Interviewer: The target is the putative sulfur carrier protein AF_0556 from Archaeoglobus fulgidus: MVVVDARGSYCPGPLMEMIKTLKQVEVGEVVEVLSSDESSAKDIPEWVKKAGHELVEVKKEEDYWRIVVKKLK

The starting binder is a nanobody, numbered sequentially rather than by an antibody scheme: QVQLVESGGGLVQAGGSLRLSCAASGLNSDEYMFAWFRRAPGKEREFVAAIIPAIGFTYYADSVKGRFTISRDHAKNTVSLQMNSLRPEDTAVYYCAAVSLDNAFGARNPNLYDYWGQGTRVTVSA

Co-folded model of the target and the binder:
């Protein structure tokens, strides 16, 4: 599992960091994105579904979102 | 040699519509995030909307959601802002801006954008 800590970034920064990481990993790899930006909880799931990857988890932690994605293609 | 040139500003009555265009040259629009900002007299520059054409991402300020639509029109390297249901508080100079996707860390922060147009004036009369 690869961790993308984007908690210093704002929309669309967390999404862009995740996309960059997804391009660098193999199919089947799991990527965890950490984001303090509230829009990430909507923007990342929407993009993941459109791009044909698997949305494994969206969880609000105390002061950030944890979003887990599996690369399918 | 990057240039952004806005057009389409003008005078319109409240409730009316305008469409702004930003012609980009010297860059590949698929490698950039584009945004519209506006500056009303006596105010700071305010974020309006952003688009990342390569992934179809759009993002709007709350004050314009549902009224404004940012898009890349079919004429490649041209970003547009369709402004409907205009209000007097939308009166401002509107600026097109661009930043490389490698540096797209926050659409709302004007200091992150590397390229700016000259601006186009929009006046909305009551």
């Amino acid at each position: 599992m690869v961790v993308v800590d984007a908690r210093g970034s704002y929309c669309p920064g967390p999404l862009m960091e995740m996309i960059k990481t997804l391009k660098q990993v193999e199919v089947g790899e799991v990527v965890e994105v950490l984001s303090s930006d509230e829009s990430s909880a909507k923007d990342i799931p929407e993009w993941v579904k459109k791009a044909g990857h698997e949305l494994v988890e969206v969880k609000k932690e105390e002061d950030y979102w944890r979003i887990v994605v599996k690369k399918l293609k | 040699q990057v240039q952004l040139v806005e057009s389409g500003g003008g005078l319109v009555q409240a409730g009316g519509s305008l469409r702004l265009s930003c012609a980009a040259s010297g860059l590949n629009s698929d490698e950039y995030m584009f945004a519209w900002f506006r500056r009303a007299p006596g105010k700071e520059r305010e974020f309006v909307a952003a688009i990342i054409p390569a992934i179809g991402f759009t993002y709007y300020a709350d004050s314009v959601k549902g009224r404004f639509t940012i898009s890349r029109d079919h004429a490649k390297n041209t970003v547009s802002l369709q402004m409907n249901s205009l209000r007097p508080e939308d009166t401002a100079v509107y600026y097109c801006a661009a930043v490389s996707l490698d540096n797209a860390f926050g659409a709302r922060n004007p200091n992150l954008y590397d390229y700016w147009g000259q601006g186009t004036r929009v006046t909305v009369s009551a």

Where do they meet?

Designer: At a target loop, Ser9 to Pro12, and at helices bearing hydrophobic Leu15, Met16, Ile19 and Trp47 alongside charged Asp43, Glu46 and Lys50. The binder's CDR3 hydrogen-bonds to the loop's backbone, CDR1 touches Pro12, and CDR2 spans loop and helices. Every structure and binding verdict here is computed, not measured.

Interviewer: Each step edits the best binder so far, the parent. Is the M33H variant going to bind worse?

Designer: Yes, far worse in the prediction. Met33 in CDR1 rests against target Pro12, and with histidine no reliable complex emerges. A polar ring may be a poor substitute for a flexible, greasy chain here.

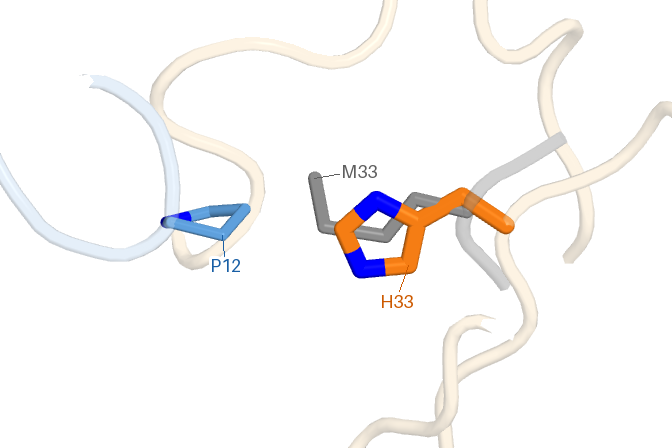
M33H beside target Pro12, with the old side chain gray, the new one orange and the target blue. In every panel, a dashed line is a polar contact in that particular model; the description keeps to bonds found in a majority of the models.

Interviewer: Does I55V/Y59M, in CDR2, reduce binding?

Designer: Yes, predicted binding slips slightly. Val55 still touches target Ile19 and Trp47, though its backbone hydrogen bond moves from Lys50 to Trp47. Met59 keeps tyrosine's contact with target Cys11. Neither edit can be blamed separately.

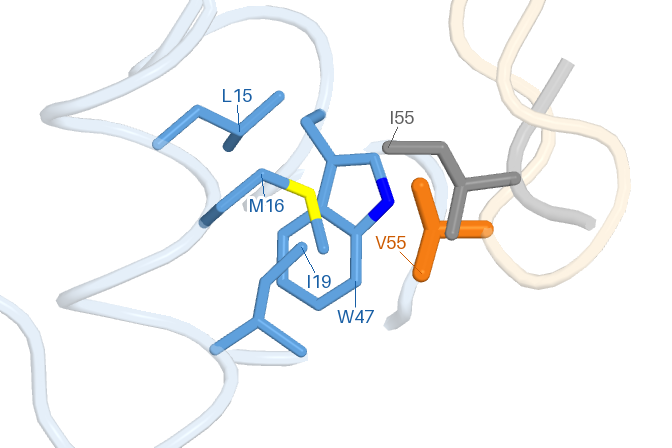
I55V with target Leu15, Met16, Ile19 and Trp47.

Interviewer: Should Y59P be considered a downgrade from the parent?

Designer: Yes, a predicted downgrade. Proline still meets target Cys11, but binder Ile52 leaves target Met16, and binder Phe105 loses its backbone bond to target Tyr10. Proline's constrained backbone may shift how the binder sits.

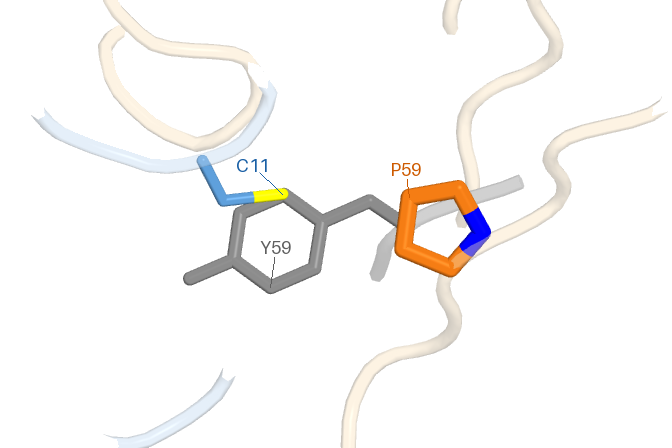
Y59P with target Cys11.

Interviewer: Assess whether G106H/A107M, in CDR3, damages binding.

Designer: It doesn't; predicted binding improves, and this becomes the parent. Gly106 only grazes the target loop, whereas His106 lies against its Tyr10. Met107 keeps alanine's backbone bond to target Cys11 and adds packing against Cys11 and Pro12. The larger side chains plausibly fill unused space, though their shares are unknown.

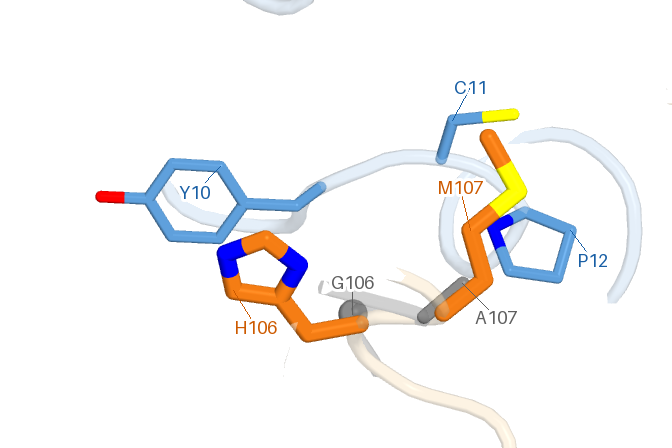
G106H/A107M with target Tyr10, Cys11 and Pro12.

Interviewer: Does F57L/H106K weaken or strengthen the association?

Designer: It weakens the modelled association. Phe57 in CDR2 touches target Cys11, Pro12, Leu15 and Asp43. Leucine keeps only Asp43 and picks up Glu46 and Lys50, while Lys106 still meets target Tyr10. Losing nonpolar partners may cost something, but either edit could be responsible.

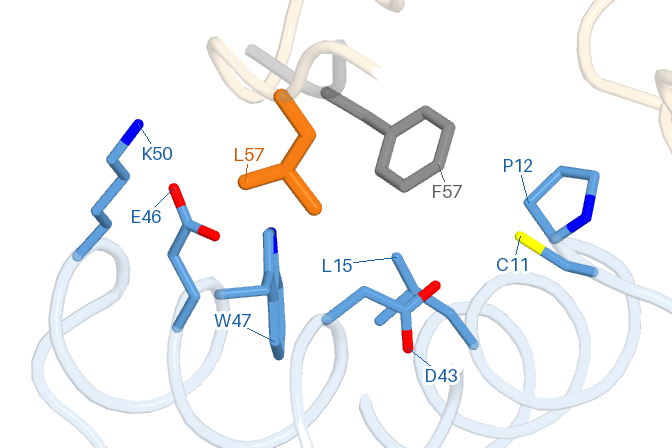
F57L with target Cys11, Pro12, Leu15, Asp43, Glu46, Trp47 and Lys50.

Interviewer: Is the I55M variant going to bind worse?

Designer: No, it is predicted to bind about equally, so the parent stays. Methionine keeps target Ile19 and Trp47 and trades Leu15 for Met16. Binder Phe57 moves from target Cys11 and Pro12 toward Glu46 and Trp47. The gains and losses seem to cancel.

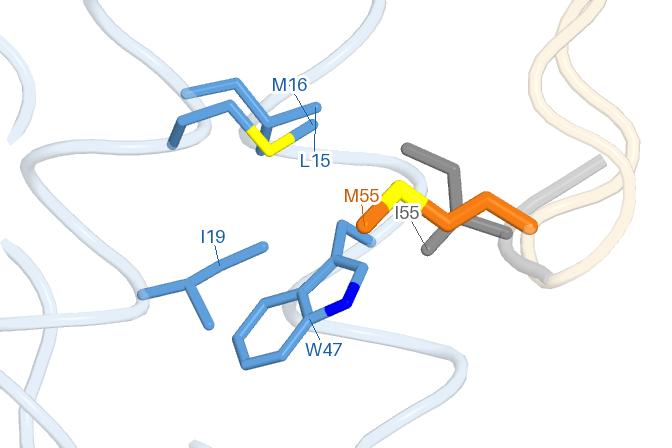
I55M, with the old binder laid onto the new pose, beside target Leu15, Met16, Ile19 and Trp47.

Interviewer: Does G56E/F105N reduce binding?

Designer: No, it increases predicted binding, and both edits carry forward. Glu56 in CDR2 keeps glycine's backbone bond to target Lys50 and adds a salt bridge to it. Asn105 in CDR3 preserves the backbone bond to target Tyr10. The charge pairing is the visible change, but that doesn't establish it as the cause.

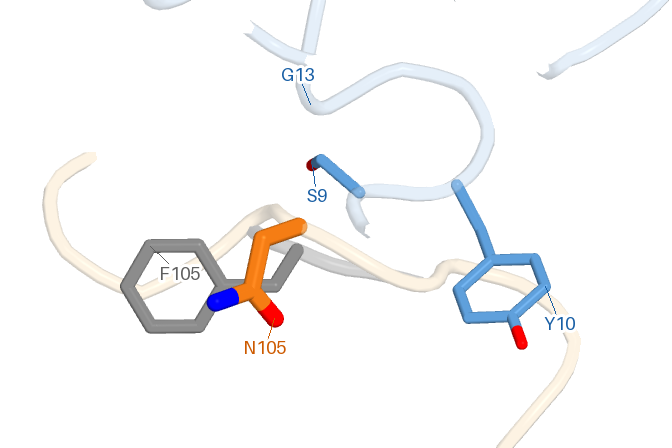
F105N with target Ser9, Tyr10 and Gly13.

Interviewer: Would you call I55K/H106W a downgrade?

Designer: Yes, a large predicted downgrade. In the parent, Ile55 sits against target Leu15, Ile19 and Trp47, and His106 against target Tyr10. The variant has no trustworthy placement. Putting a charge on that hydrophobic patch is a plausible cause, although tryptophan's bulk may contribute.

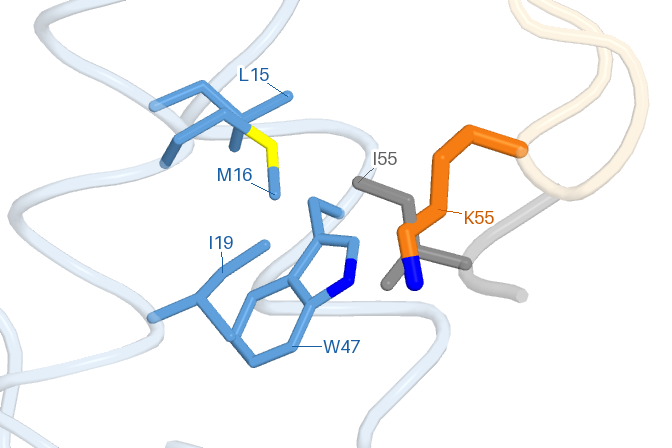
I55K with target Leu15, Met16, Ile19 and Trp47.

Interviewer: Assess whether L101I/A104L, in CDR3, damages binding.

Designer: It does; computed binding suffers. Leu101 touches target Met16, but isoleucine finds no steady partner. Leu104 takes up Met16, which alanine only brushes. Meanwhile binder Ile55, Phe57 and Tyr59 lose target Leu15, Pro12 and Cys11 respectively, so repacking CDR3 may unsettle CDR2.

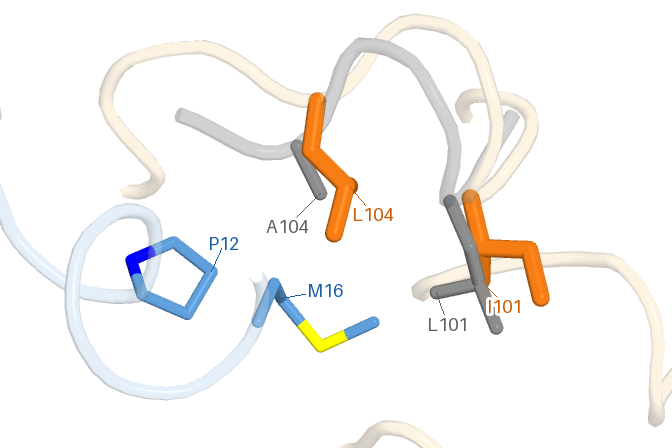
L101I/A104L with target Pro12 and Met16.

Interviewer: Does E56G/M107I weaken or strengthen the association?

Designer: Neither, as modelled, and the parent stands. Gly56 gives up the salt bridge and backbone bond to target Lys50, while Ile107 keeps target Cys11 but loses Pro12. Binder Tyr59 gains a hydrogen bond to target Asp43. Either such gains compensate, or the salt bridge matters little.

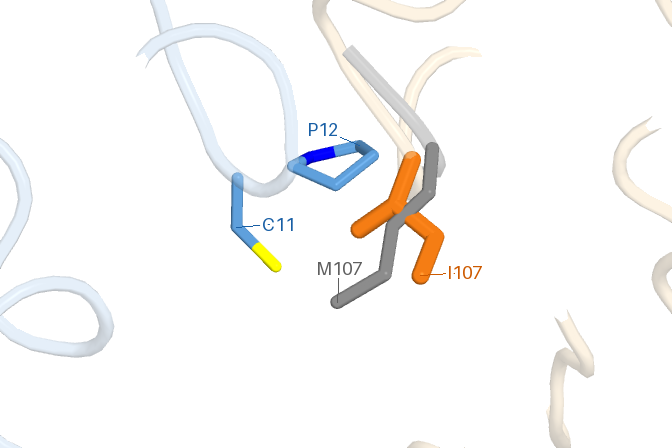
M107I with target Cys11 and Pro12.

Interviewer: Is the E56W variant going to bind worse?

Designer: No, about equally by prediction, so Glu56 stays. Tryptophan leans on target Lys50 instead of pairing with its charge. This single edit suggests that position 56 doesn't require an acid.

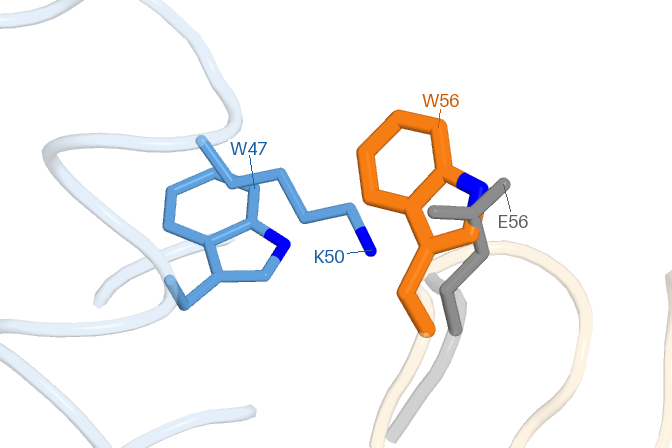
E56W with target Trp47 and Lys50.

Interviewer: Does F57M reduce binding?

Designer: No, it greatly increases predicted binding and gives a new parent. Methionine keeps target Leu15 and Asp43, releases Cys11 and Pro12, and reaches Glu46 and Trp47. Binder Tyr59 now touches target Pro12 and hydrogen-bonds to Asp43. This edit earns the credit alone, perhaps because a slender, unbranched chain fits against the helices better than a rigid ring or branched leucine.

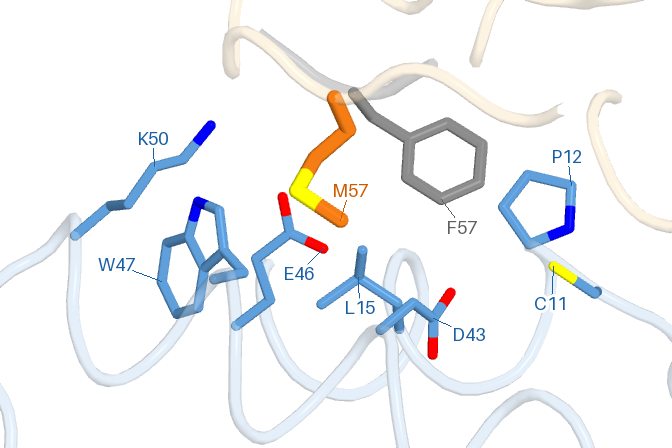
F57M with target Cys11, Pro12, Leu15, Asp43, Glu46, Trp47 and Lys50.

Interviewer: Should I55L/M107Y count as a downgrade?

Designer: Yes, the prediction makes it one. Leu55 keeps target Ile19 and Trp47 and adds Met16, but loses the backbone bond to Lys50. Tyr107 reproduces methionine's contacts. Binder Met57 also loses target Leu15, and binder Asn105 its bond to target Tyr10, so the new shapes may displace their neighbours.

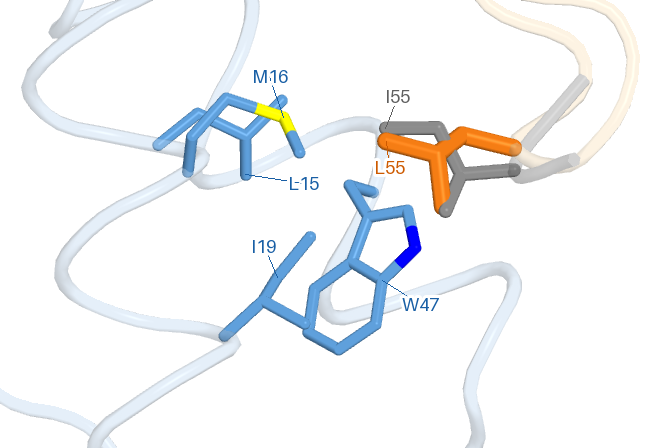
I55L with target Leu15, Met16, Ile19 and Trp47.

Interviewer: Assess whether L101M/H106I damages binding.

Designer: It does; predicted binding suffers. Both positions keep their target partners, Met16 and Tyr10. However, binder Ile55 loses its backbone bond to target Lys50, and binder Asn105 switches its bond from target Tyr10 to Gly13. The edited residues' own contacts don't explain the drop.

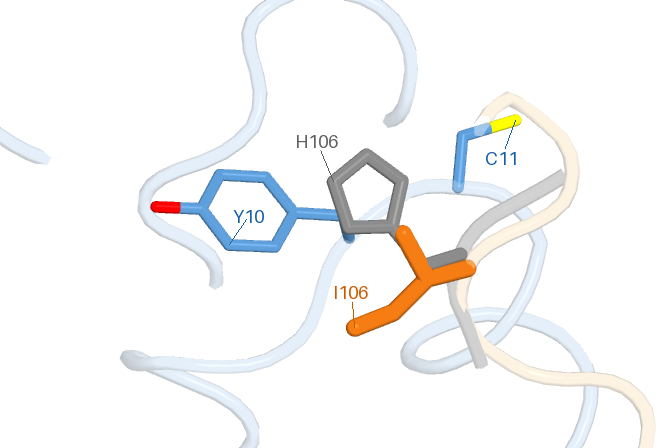
H106I with target Tyr10 and Cys11.

Interviewer: Does N105H/H106N weaken or strengthen the association?

Designer: It is predicted to do neither, leaving the parent unchanged. His105 keeps the backbone bond to target Tyr10 and adds one to Ser9, while Asn106 lies against Tyr10 as histidine does. Position 105 binds through its backbone, which may explain its tolerance.

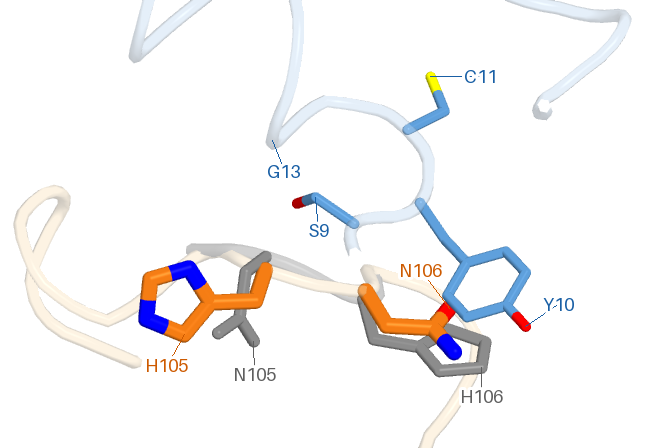
N105H/H106N with target Ser9, Tyr10, Cys11 and Gly13.

Interviewer: Is H106N alone going to bind worse?

Designer: No, about equally in the model, and His106 stays. Contact with target Tyr10 persists, so a ring seems unnecessary at 106. Binder Asp102 gains a salt bridge to target Lys20, while binder Ile55 loses its bond to target Lys50, with no net benefit.

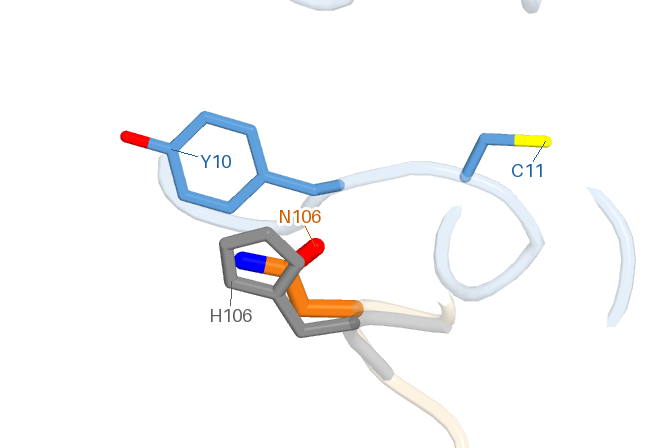
H106N with target Tyr10 and Cys11.

Interviewer: Does I52F/M57Y reduce binding?

Designer: Yes, predicted binding falls sharply. The parent's Ile52 rests on target Pro12 and its Met57 against the helices, but the variant cannot be placed with confidence. Two added rings may overcrowd CDR2, though there are no dependable contacts to confirm it.

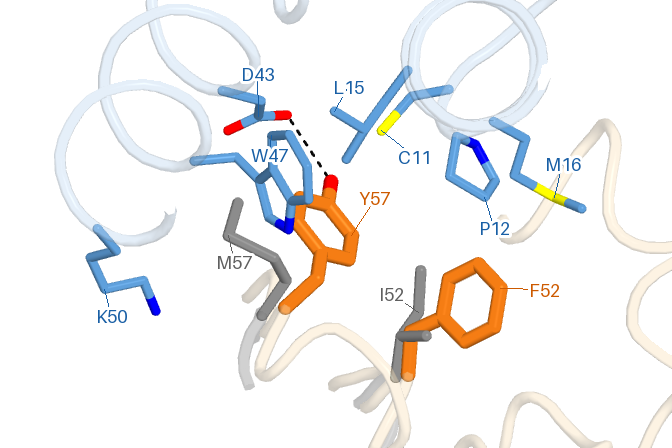
I52F/M57Y with target Cys11, Pro12, Leu15, Met16, Asp43, Trp47 and Lys50.

Interviewer: Is I55Y/H106W a downgrade from the parent?

Designer: Yes, a computed downgrade. Tyr55 covers target Met16, Ile19 and Trp47 but lacks isoleucine's backbone bond to Lys50. Trp106 keeps target Tyr10, while binder Met57 and Leu101 lose target Leu15 and Met16, perhaps through crowding. A complex still forms with Trp106 in the model, hinting that lysine is the larger problem in I55K/H106W, although the parents differ.

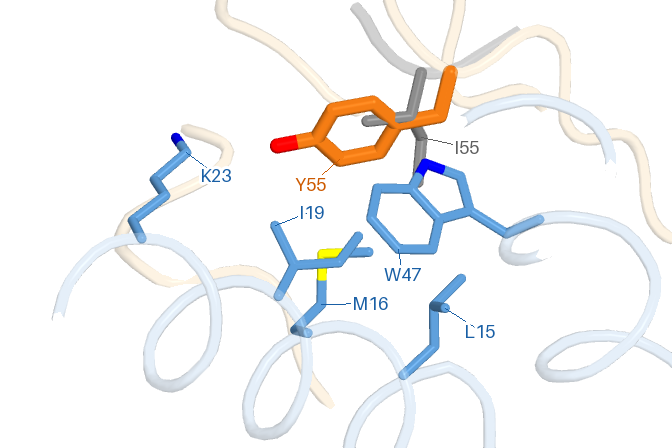
I55Y with target Leu15, Met16, Ile19, Lys23 and Trp47.

Interviewer: Which design comes out best?

Designer: The one carrying G56E/F57M/F105N/G106H/A107M, which has a confidently modelled interface and is predicted to bind far better than the start: QVQLVESGGGLVQAGGSLRLSCAASGLNSDEYMFAWFRRAPGKEREFVAAIIPAIEMTYYADSVKGRFTISRDHAKNTVSLQMNSLRPEDTAVYYCAAVSLDNANHMRNPNLYDYWGQGTRVTVSA

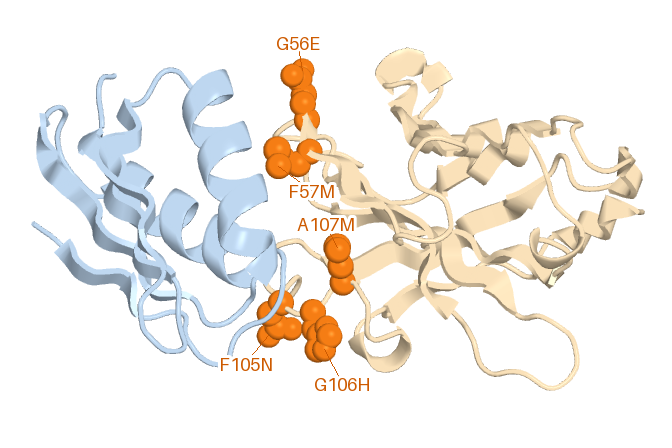
The final complex, with the target pale blue, the binder pale orange and side chains that differ from the start as orange spheres.

Interviewer: What does this target want from a binder?

Designer: The predictions favor well-fitted hydrophobic side chains over sheer bulk. The clearest case is methionine at binder position 57, against target Leu15, Asp43, Glu46 and Trp47. Around it, they favor keeping Ile55 on target Ile19 and Trp47, Tyr59 bonded to target Asp43, Met33 and Ile52 on target Pro12, and Leu101 on target Met16.

Along the target loop, they favor backbone bonds from binder positions 105 and 107 to Tyr10 and Cys11, with packing from histidine or asparagine at 106 and a hydrophobic chain such as methionine at 107. Binder positions 56 and 105 allow some variety.

They disfavor histidine at 33 and proline at 59. Charge or a ring at 55, and rings at 52 and 57 together, also look worth avoiding, though that evidence comes from paired edits.